Reading an antibody interface on a thioredoxin-family protein, one swap at a time

The target is a thioredoxin family protein from a Spirochaetales bacterium, and the binder is an antibody Fv made of a heavy chain (HC) and a light chain (LC). The site poses a mixed chemical problem. It has a greasy part, with Val30, Ala33 and Leu34 on a helix and Phe68, Ala69 and Val70 on a loop. Around this lie charged groups: Asp27, Lys37, Arg87 and Glu93. Tyr88 and Phe89 add aromatic surface, and several backbone groups are open to hydrogen bonding. A binder has to bury the greasy part without leaving the charges unanswered.

The structures here are computer models, and the variants were ranked by predictions about the interface, not by measured affinity. Whether any of these designs really binds is unknown.

Each variant was built on the best design so far, called the parent. Residues are counted straight along each chain, so the numbers may differ from standard antibody numbering.

Target sequence: MESSALSEIRTWVDDNQLTLLVFTTPDCGVCNALKPKIEQLAEGHELLQVRYVDMEATPEIAGQYGVFAVPVYILSVQGREAIRFARYFGVHEIEDAVERYSSLLQDN

Starting design: VH: EVQLQQSGAELVKPGASVKISCKASGYTFTDYDMNWVKQSRGKSLEWIGYIYPEDGNTNYNQRFKGKATLTVDKSSSTAYIQLNSLTSEDSAVYYCARLDYSKDLGMDYWGQGTSVTVSS VL: DIVMTQTTSSLSASLGDRVTISCRASQDISDGLNWYQQKPDGTVKLLLYYASKLQSGVPSRFSGSGSGTDYSLTISNLEPEDIATYYCQQLIDLPETFGGGTKLEIK

A model of the two together, with the target as the first chain:
């Protein structure tokens, strides 16, 4: 069953060429440390749109994406999930993926 | 109380392998990443990698790929590091340390360390 | 790799002193920095995480400050049990990396 909040996120993913969906909580130390880096990344990539999901406020959205711990970063390209980052990543991997997909989108 | 108890010191010959254990108690073993850290005599700490006990997935520092293998036994709440093809450069103290990546940035509990000496 | 630099490798101080230990990252780490204490017997403890947050059970005479690339650990009112080596660490990017350590001795 799909809530209006989940539908809103899915529409946003569909409406944008490059989206980064970020699952966080207020007390996540890693999330807080990475947030300025992610915002810098978005400033440097015109196509990239970023949206944050607070798992404590809307746990049903996290469940629908199969997200059980934070942080998780889901990069979607033209409405489809291309890659997700959880547990086994460094911040440079997110940056490299965004650069790669931004370049591919601009080549066409 | 959270404790990480490591196996005892090892004296080994060049070319051999060694396997160090880290037995966890006082917490839910599968809720935390287990990290391994190397410290050569008089030098800094060097991160080897981590393993997530719930699913056994690993991440290694590139410098230790092929040298170190991380495993867990969930039934005994024990993490292991195996070091292969030992040389004198592998002589060091090896620590296990737990981390909740999602909530903290710090390794909040460490094992006592295991000394490995590779004889010349 | 993010390089963590502690330019002071050892320092001596008197009981009751205030000491400051510096750590610099090769790039902005956005407070994603920890401090560890390693006692002479090899025992390692987390002191501070997220640059300035005090780990449970750590005395309030320990404090952290800094931002961006430059961070400090301060020990006020130095006590004998503070004889140790202090390491900074980042883990916002892989591989995780540590500073070279600063050994603190009591005169």
């Amino acid at each position: 069953m799909e809530s209006s909040a989940l539908s809103e996120i899915r529409t946003w993913v569909d409406d944008n060429q490059l989206t980064l969906l970020v699952f966080t909580t207020p007390d996540c130390g890693v999330c807080n440390a990475l947030k300025p880096k992610i915002e810098q990344l978005a400033e440097g990539h015109e196509l990239l749109q970023v949206r944050y999901v607070d798992m404590e406020a809307t746990p049903e959205i996290a469940g629908q994406y199969g997200v059980f711990a934070v942080p998780v970063y889901i990069l979607s390209v033209q409405g489809r999930e291309a890659i997700r980052f959880a547990r086994y990543f460094g911040v440079h991997e997110i940056e490299d993926a965004v650069e790669r997909y931004s370049s591919l989108l601009q080549d066409n | 109380e959270v404790q990480l108890q490591q196996s005892g010191a090892e004296l080994v010959k060049p070319g051999a392998s060694v396997k160090i254990s880290c037995k966890a108690s006082g917490y839910t073993f599968t809720d935390y990443d287990m990290n391994w850290v190397k410290q050569s005599r008089g030098k800094s700490l060097e991160w080897i990698g981590y393993i997530y006990p719930e699913d056994g997935n690993t991440n290694y520092n590139q410098r230790f790929k092929g040298k170190a293998t991380l495993t867990v036994d969930k039934s005994s709440s024990t993490a292991y590091i195996q070091l292969n093809s030992l040389t004198s450069e592998d002589s060091a103290v090896y620590y296990c340390a737990r981390l909740d990546y999602s909530k903290d940035l710090g390794m909040d509990y460490w094992g006592q360390g295991t000394s490995v000496t590779v004889s010349s | 790799d993010i390089v963590m630099t502690q330019t002071t490798s050892s320092l001596s101080a008197s009981l009751g002193d205030r000491v400051t230990i510096s750590c610099r990252a090769s790039q902005d780490i956005s407070d994603g920095l920890n401090w560890y204490q390693q006692k002479p017997d090899g025992t390692v403890k987390l002191l501070l995480y997220y640059a300035s947050k005090l780990q449970s059970g750590v005395p309030s005479r320990f404090s952290g400050s800094g931002s961006g690339t430059d961070y400090s650990l301060t020990i006020s009112n130095l006590e004998p049990e503070d004889i140790a080596t202090y390491y900074c660490q980042q883990l916002i990017d892989l591989p995780e990396t540590f500073g070279g350590g600063t050994k603190l001795e009591i005169k």

1. The first variant carried one swap in the third light-chain loop (CDR-L3), LC D93R. The change was predicted to hurt binding, by a large margin, and the parent stayed as it was. In the parent, LC Asp93 packed on target Gly90, Val91 and His92. Its side chain also hydrogen-bonded to the backbone of Val91 and to His92. The model gave no trustworthy placement for the arginine, so its new contacts are unknown. A likely reason for the drop is that the swap removed the acidic group that made those hydrogen bonds and put a longer, positively charged side chain in its place.

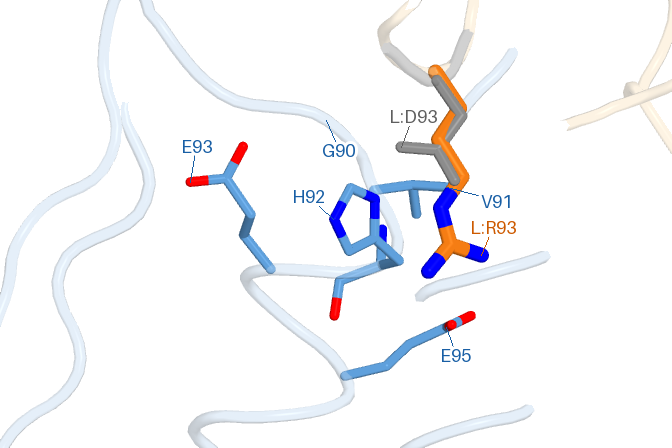
LC D93R laid onto the earlier design's pose, with the old side chain in gray, the new one in orange, and target residues Gly90, Val91, His92, Glu93 and Glu95 in blue. Each close-up shows one of several predicted models, with close polar atoms joined by dashes; only those that persist from model to model count as bonds in the text.

2. The next variant changed the second heavy-chain loop (CDR-H2) with HC Y52D. With this swap on the binder, predicted binding was down against the parent, which was kept. HC Tyr52 had packed on target Arg87 and hydrogen-bonded to it. On charge alone, an aspartate facing an arginine looks attractive, but the modelled complex was too uncertain to show whether the two met. The contacts therefore do not settle the matter. One inference is that a small acid could not replace the broad aromatic surface that tyrosine had laid against Arg87.

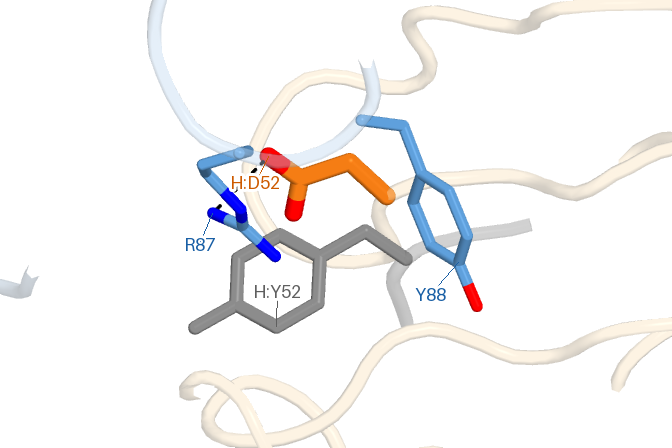
HC Y52D beside target residues Arg87 and Tyr88.

3. This variant made the swap HC S102Y in the third heavy-chain loop (CDR-H3). The prediction placed it below the parent, which did not change. HC Ser102 was a small residue packed on target Val70, in the loop that also holds Phe68 and Ala69. A tyrosine could in principle have covered more of that greasy surface, yet no dependable pose came out of the model. Perhaps a large, rigid ring was hard to fit where a small serine had sat, though this is only a guess.

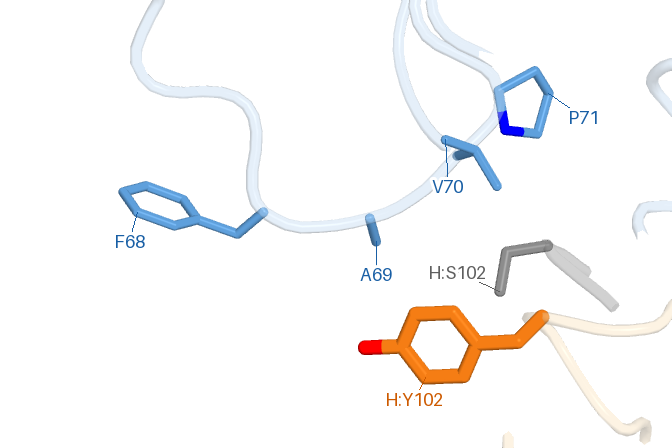
HC S102Y beside target residues Phe68, Ala69, Val70 and Pro71.

4. Here the swap was LC S30I, in the first light-chain loop (CDR-L1). The change was predicted to hurt binding, and the parent carried on unchanged. LC Ser30 had packed on target Ala33, on the helix that runs on to Lys37. Isoleucine is bulkier and entirely nonpolar, so it might have been expected to bury more of the alanine. The model could not place it with confidence. It may be that a larger side chain with no polar group suited this spot poorly, but the contacts do not prove it.

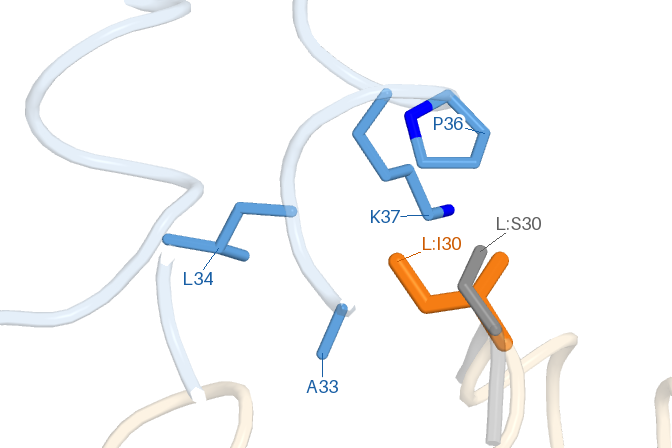
LC S30I beside target residues Ala33, Leu34, Pro36 and Lys37.

5. The swap HC L105I, in CDR-H3, exchanged one greasy side chain for another of the same size. With it on the binder, predicted binding was down against the parent, so the parent was retained. HC Leu105 had packed on target Gly29 and Val30, at the start of the helix. Isoleucine has the same number of carbons but branches closer to the backbone. That difference in shape may have spoiled the packing. The interface model was too unsure to confirm it, and nothing else in the contacts explains the result.

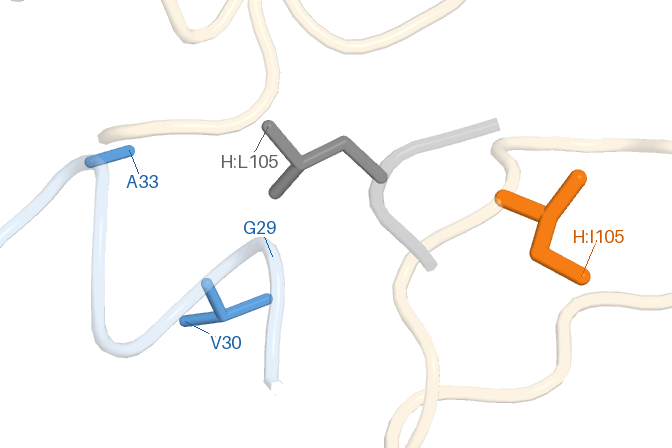
HC L105I laid onto the earlier design's pose, beside target residues Gly29, Val30 and Ala33.

6. Three heavy-chain swaps were made together: Y50F and Y52D in CDR-H2, and K103W in CDR-H3. The prediction placed this variant far below the parent, which remained in use. In the parent, the side chain of HC Tyr50 hydrogen-bonded to the backbone of target Arg87 and packed on Tyr88. HC Tyr52 packed on Arg87 and hydrogen-bonded to it. HC Lys103 only grazed Asp27, Cys28 and Gly29. None of the three new side chains was placed reliably. The triple swap removed two tyrosine hydroxyls that had been bonding near Arg87, which may have contributed. The effect of the three cannot be divided among them from this variant.

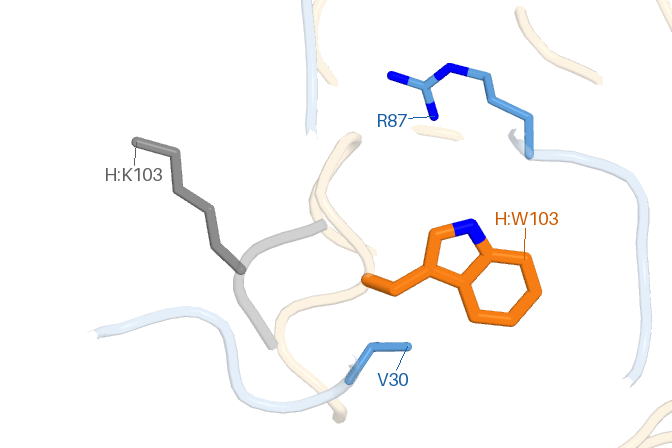
HC K103W, one of the three swaps, laid onto the earlier design's pose beside target residues Val30 and Arg87.

7. This variant carried LC Q27K, in CDR-L1. The change was predicted to be neutral for binding, and the parent was left as it was. LC Gln27 had made only slight contact with target Lys37, and the new lysine made no lasting contact with the target at all. Since the glutamine was doing little, there was little to lose. A lysine would also not be expected to gain anything from a neighbor that carries the same positive charge.

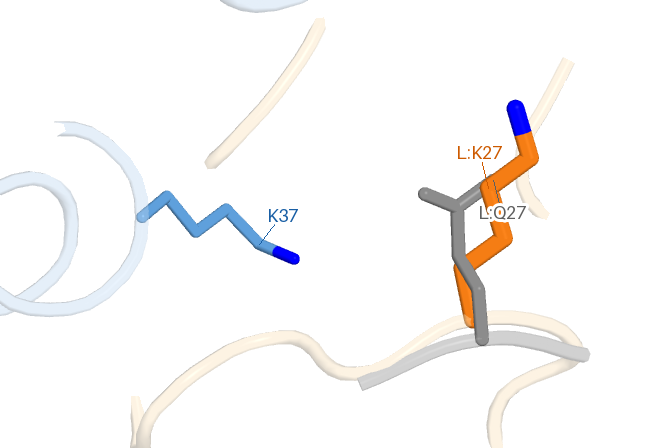
LC Q27K beside target residue Lys37.

8. In CDR-L3, the swap LC I92F put an aromatic ring in place of an aliphatic side chain. With it on the binder, predicted binding was down against the parent, which was kept. LC Ile92 had packed on target Leu34 and Lys37, while its backbone hydrogen-bonded with the backbone of Val91. Any residue has the backbone groups for such a bond, but a side chain of the wrong size can disturb it. The phenylalanine had no reliable pose, so the most that can be inferred is that the bulkier ring fitted less well than isoleucine.

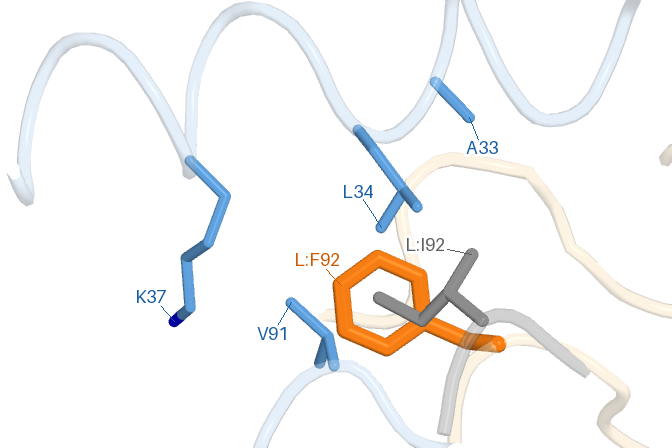
LC I92F beside target residues Ala33, Leu34, Lys37 and Val91.

9. This variant made the swap HC Y101N, in CDR-H3. The prediction placed it below the parent, and the parent stood. HC Tyr101 had packed on target Val30, a greasy residue on the helix. Asparagine is smaller and polar, and has no ring. The model did not settle on a position for it. A reasonable inference is that the loss of aromatic surface mattered, because asparagine has little to offer a valine.

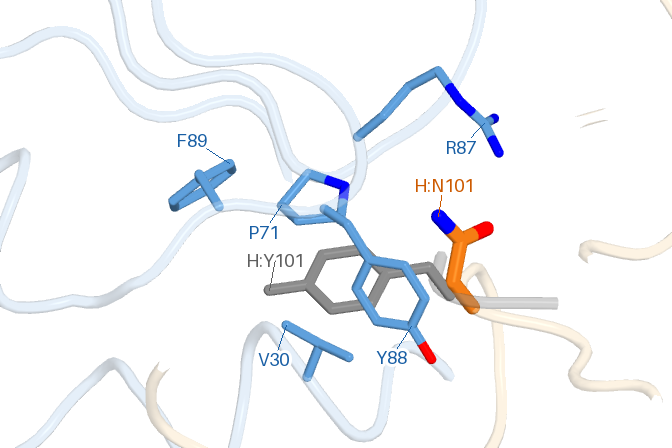
HC Y101N beside target residues Val30, Pro71, Arg87, Tyr88 and Phe89.

10. The swap here was HC D33Q, in the first heavy-chain loop (CDR-H1). The change was predicted to hurt binding badly, and the parent was not replaced. HC Asp33 had formed a salt bridge with target Arg87. Glutamine is polar and can hydrogen-bond, but it has no charge, so it cannot form a salt bridge. Its modelled position was not dependable. The likeliest reason for the large drop is that Arg87 lost its negatively charged partner.

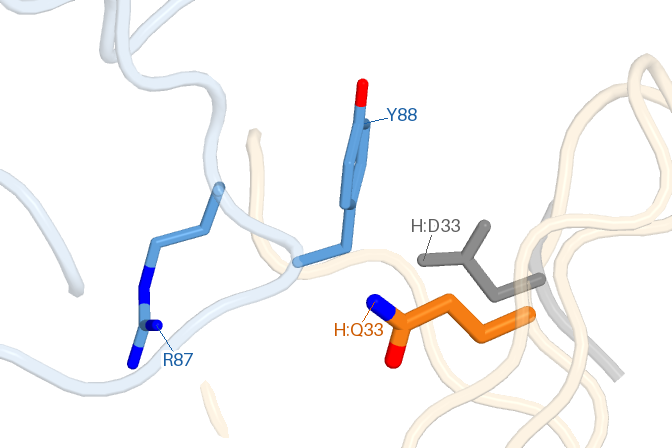
HC D33Q beside target residues Arg87 and Tyr88.

11. The swap HC Y101F, in CDR-H3, removed a single hydroxyl group and kept the ring. With it on the binder, predicted binding was up by a large margin against the parent, and this variant became the new parent. HC Tyr101 had packed on target Val30, whereas HC Phe101 packed on Arg87 and Tyr88. Other contacts moved too. HC Asn35 now packed on Tyr88, and HC Asp104 packed on Gly29 and hydrogen-bonded to its backbone. LC Tyr50 lost its packing on Asn32 and Ala33. One inference is that a ring without a polar hydroxyl was easier to bury here.

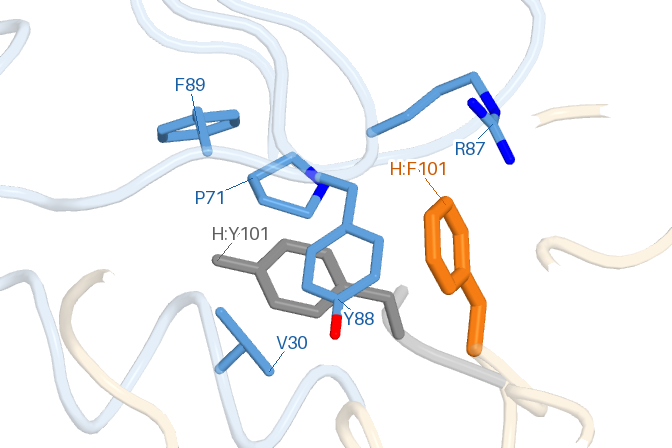
HC Y101F beside target residues Val30, Pro71, Arg87, Tyr88 and Phe89.

12. Three light-chain swaps were combined on the new parent: I29V in CDR-L1, with I92R and D93R in CDR-L3. The prediction placed this variant far below the parent, which was unchanged. LC Ile29 had only brushed target Ala33. LC Ile92 packed on Leu34 and shared a backbone hydrogen bond with Val91. LC Asp93 packed on Gly90, Val91 and His92 and hydrogen-bonded to His92 and to the backbone of Val91 and His92. No new side chain had a trustworthy pose. The variant replaced a greasy contact and an acidic one with two positive charges, which plausibly suited neither place. The share of each swap is not known.

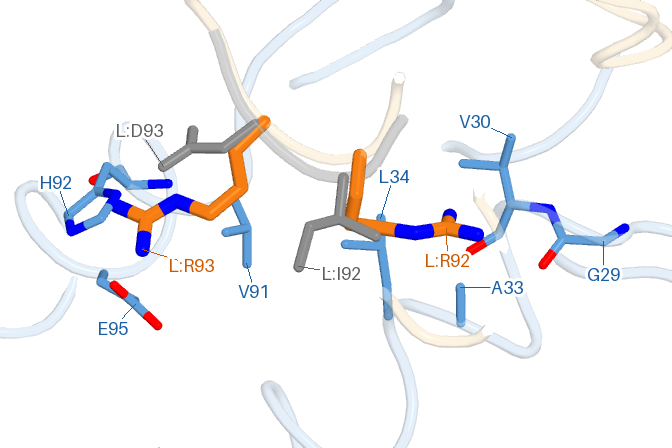
LC I92R and D93R laid onto the earlier design's pose, beside target residues Gly29, Val30, Ala33, Leu34, Val91, His92 and Glu95.

13. This variant tested HC Y50F, in CDR-H2, by itself. The change was predicted to hurt binding by a large margin, and the parent was carried on. The side chain of HC Tyr50 had packed on target Tyr88 and hydrogen-bonded to its backbone. Phenylalanine keeps the ring but has no hydroxyl, so it could not make that bond. This loss may account for the drop in this setting, but the phenylalanine was not placed with confidence.

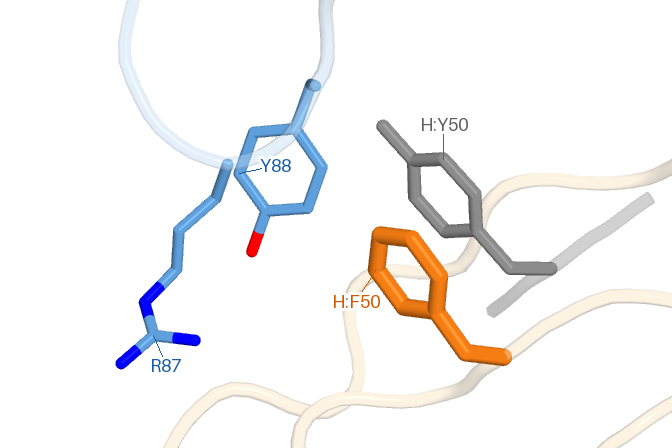
HC Y50F beside target residues Arg87 and Tyr88.

14. Three swaps were made together: HC Y50F in CDR-H2, HC S102R in CDR-H3 and LC S30T in CDR-L1. With all three on the binder, predicted binding was up against the parent, and this variant became the new parent. HC Phe50 gave up the hydrogen bond to the backbone of target Tyr88 but packed on both Arg87 and Tyr88. HC Ser102 had made no steady contact, and HC Arg102 lightly touched Thr25, Phe68 and Val70. LC Ser30 had packed on Ala33. LC Thr30 hydrogen-bonded to the backbone of Ala33 and packed on Pro36 and Lys37.

The surroundings shifted as well. HC Trp47 and HC Asn59 now packed on Tyr88, and HC Tyr52 on Phe68, while HC Asp33 and HC Asn35 lost their contacts with Tyr88. The added contacts may have made up for the missing hydroxyl, but the variant does not show which swap was responsible.

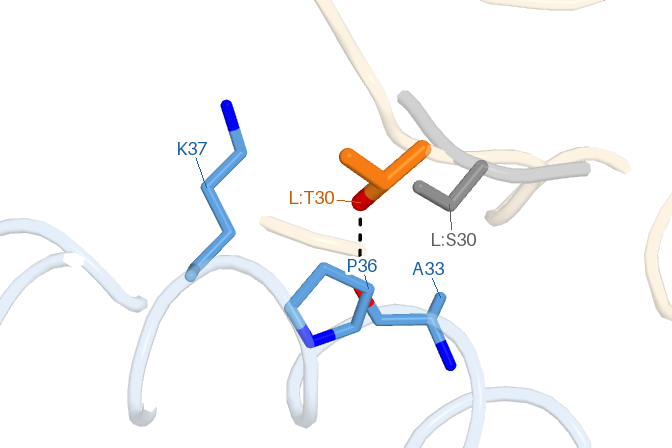
LC S30T, one of the three swaps, beside target residues Ala33, Pro36 and Lys37.

15. The swap HC D33T returned to CDR-H1. The prediction placed it far below the parent, which was kept. HC Asp33 still held its salt bridge with target Arg87. Threonine is small and polar but uncharged, so it could not form one, and the model found no reliable position for it. As with glutamine at this position, the missing negative charge is the simplest explanation.

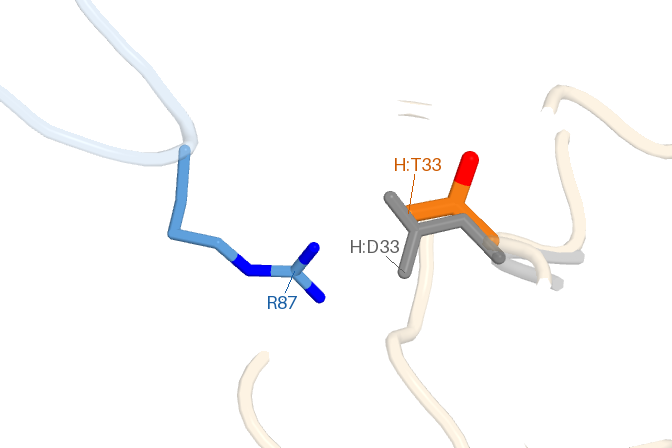
HC D33T laid onto the earlier design's pose, beside target residue Arg87.

16. This variant made the swap HC L105K, in CDR-H3. The change was predicted to help binding, and the variant became the new parent. In its parent, HC Leu105 had packed on target Asp27. HC Lys105 kept that packing and added a salt bridge with the same aspartate. LC Lys53 gained a salt bridge with Asp27 too. The plain inference is that a positive charge suited this spot because it faced a negative one, which leucine could not use.

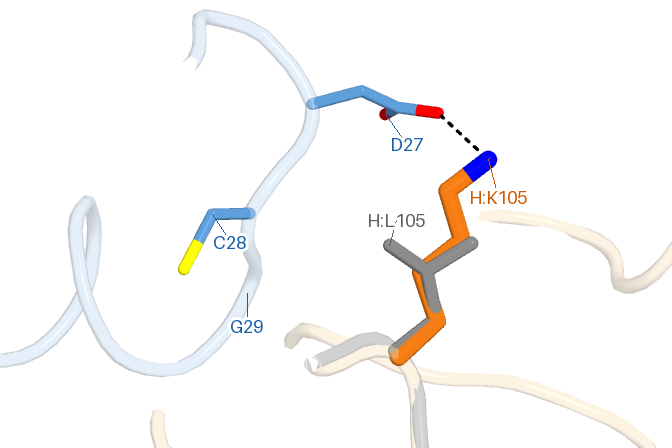
HC L105K beside target residues Asp27, Cys28 and Gly29.

The best design overall was this last variant. It carried HC Y50F, Y101F, S102R and L105K with LC S30T, and was predicted to be far better than the starting design.

Final design: VH: EVQLQQSGAELVKPGASVKISCKASGYTFTDYDMNWVKQSRGKSLEWIGFIYPEDGNTNYNQRFKGKATLTVDKSSSTAYIQLNSLTSEDSAVYYCARLDFRKDKGMDYWGQGTSVTVSS VL: DIVMTQTTSSLSASLGDRVTISCRASQDITDGLNWYQQKPDGTVKLLLYYASKLQSGVPSRFSGSGSGTDYSLTISNLEPEDIATYYCQQLIDLPETFGGGTKLEIK

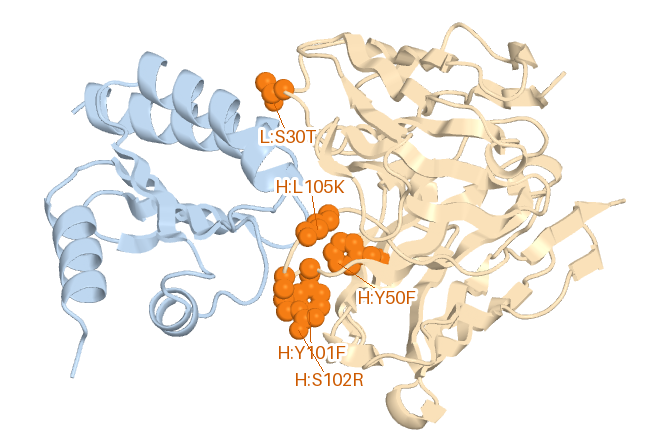
The whole final complex, with the target in pale blue, the binder in pale orange, and the side chains that differ from the start as orange spheres.

What this target wants from a binder

The predictions favored answering the target's charges directly. An acid at HC 33 opposite Arg87 was the clearest case, since neither glutamine nor threonine could replace it. At HC 105, lysine opposite Asp27 was favored over leucine, while isoleucine fared worse than leucine in the original setting.

At HC 101, the predictions favored a ring without a hydroxyl. Phenylalanine did far better than tyrosine, and asparagine did worse. In the final model, HC Phe101 packed on Phe68, Ala69 and Arg87. At HC 52, tyrosine was favored over aspartate, so an acid near Arg87 was no help at every position.

On the light chain, the predictions favored keeping Asp93, with its hydrogen bonds around Val91 and His92. Arginine there went with large drops, both alone and in company. Isoleucine at LC 92 was favored over phenylalanine, and arginine there was tried only within a failing group. LC 27 seemed to matter little.

Some lessons stay open. HC Y50F was predicted to be harmful alone, yet it was part of a favored trio, so its value seems to depend on its surroundings. HC Arg102 and LC Thr30 were tested only in that trio. Tyrosine at HC 102 and isoleucine at LC 30 were each disfavored alone.

In short, the predictions favor an acid for Arg87, a base for Asp27, a clean aromatic ring at HC 101, and an intact Ile92 and Asp93 pair on the light chain. They advise against removing a charge that already has a partner, and against adding bulk where a small or well-fitted side chain sits.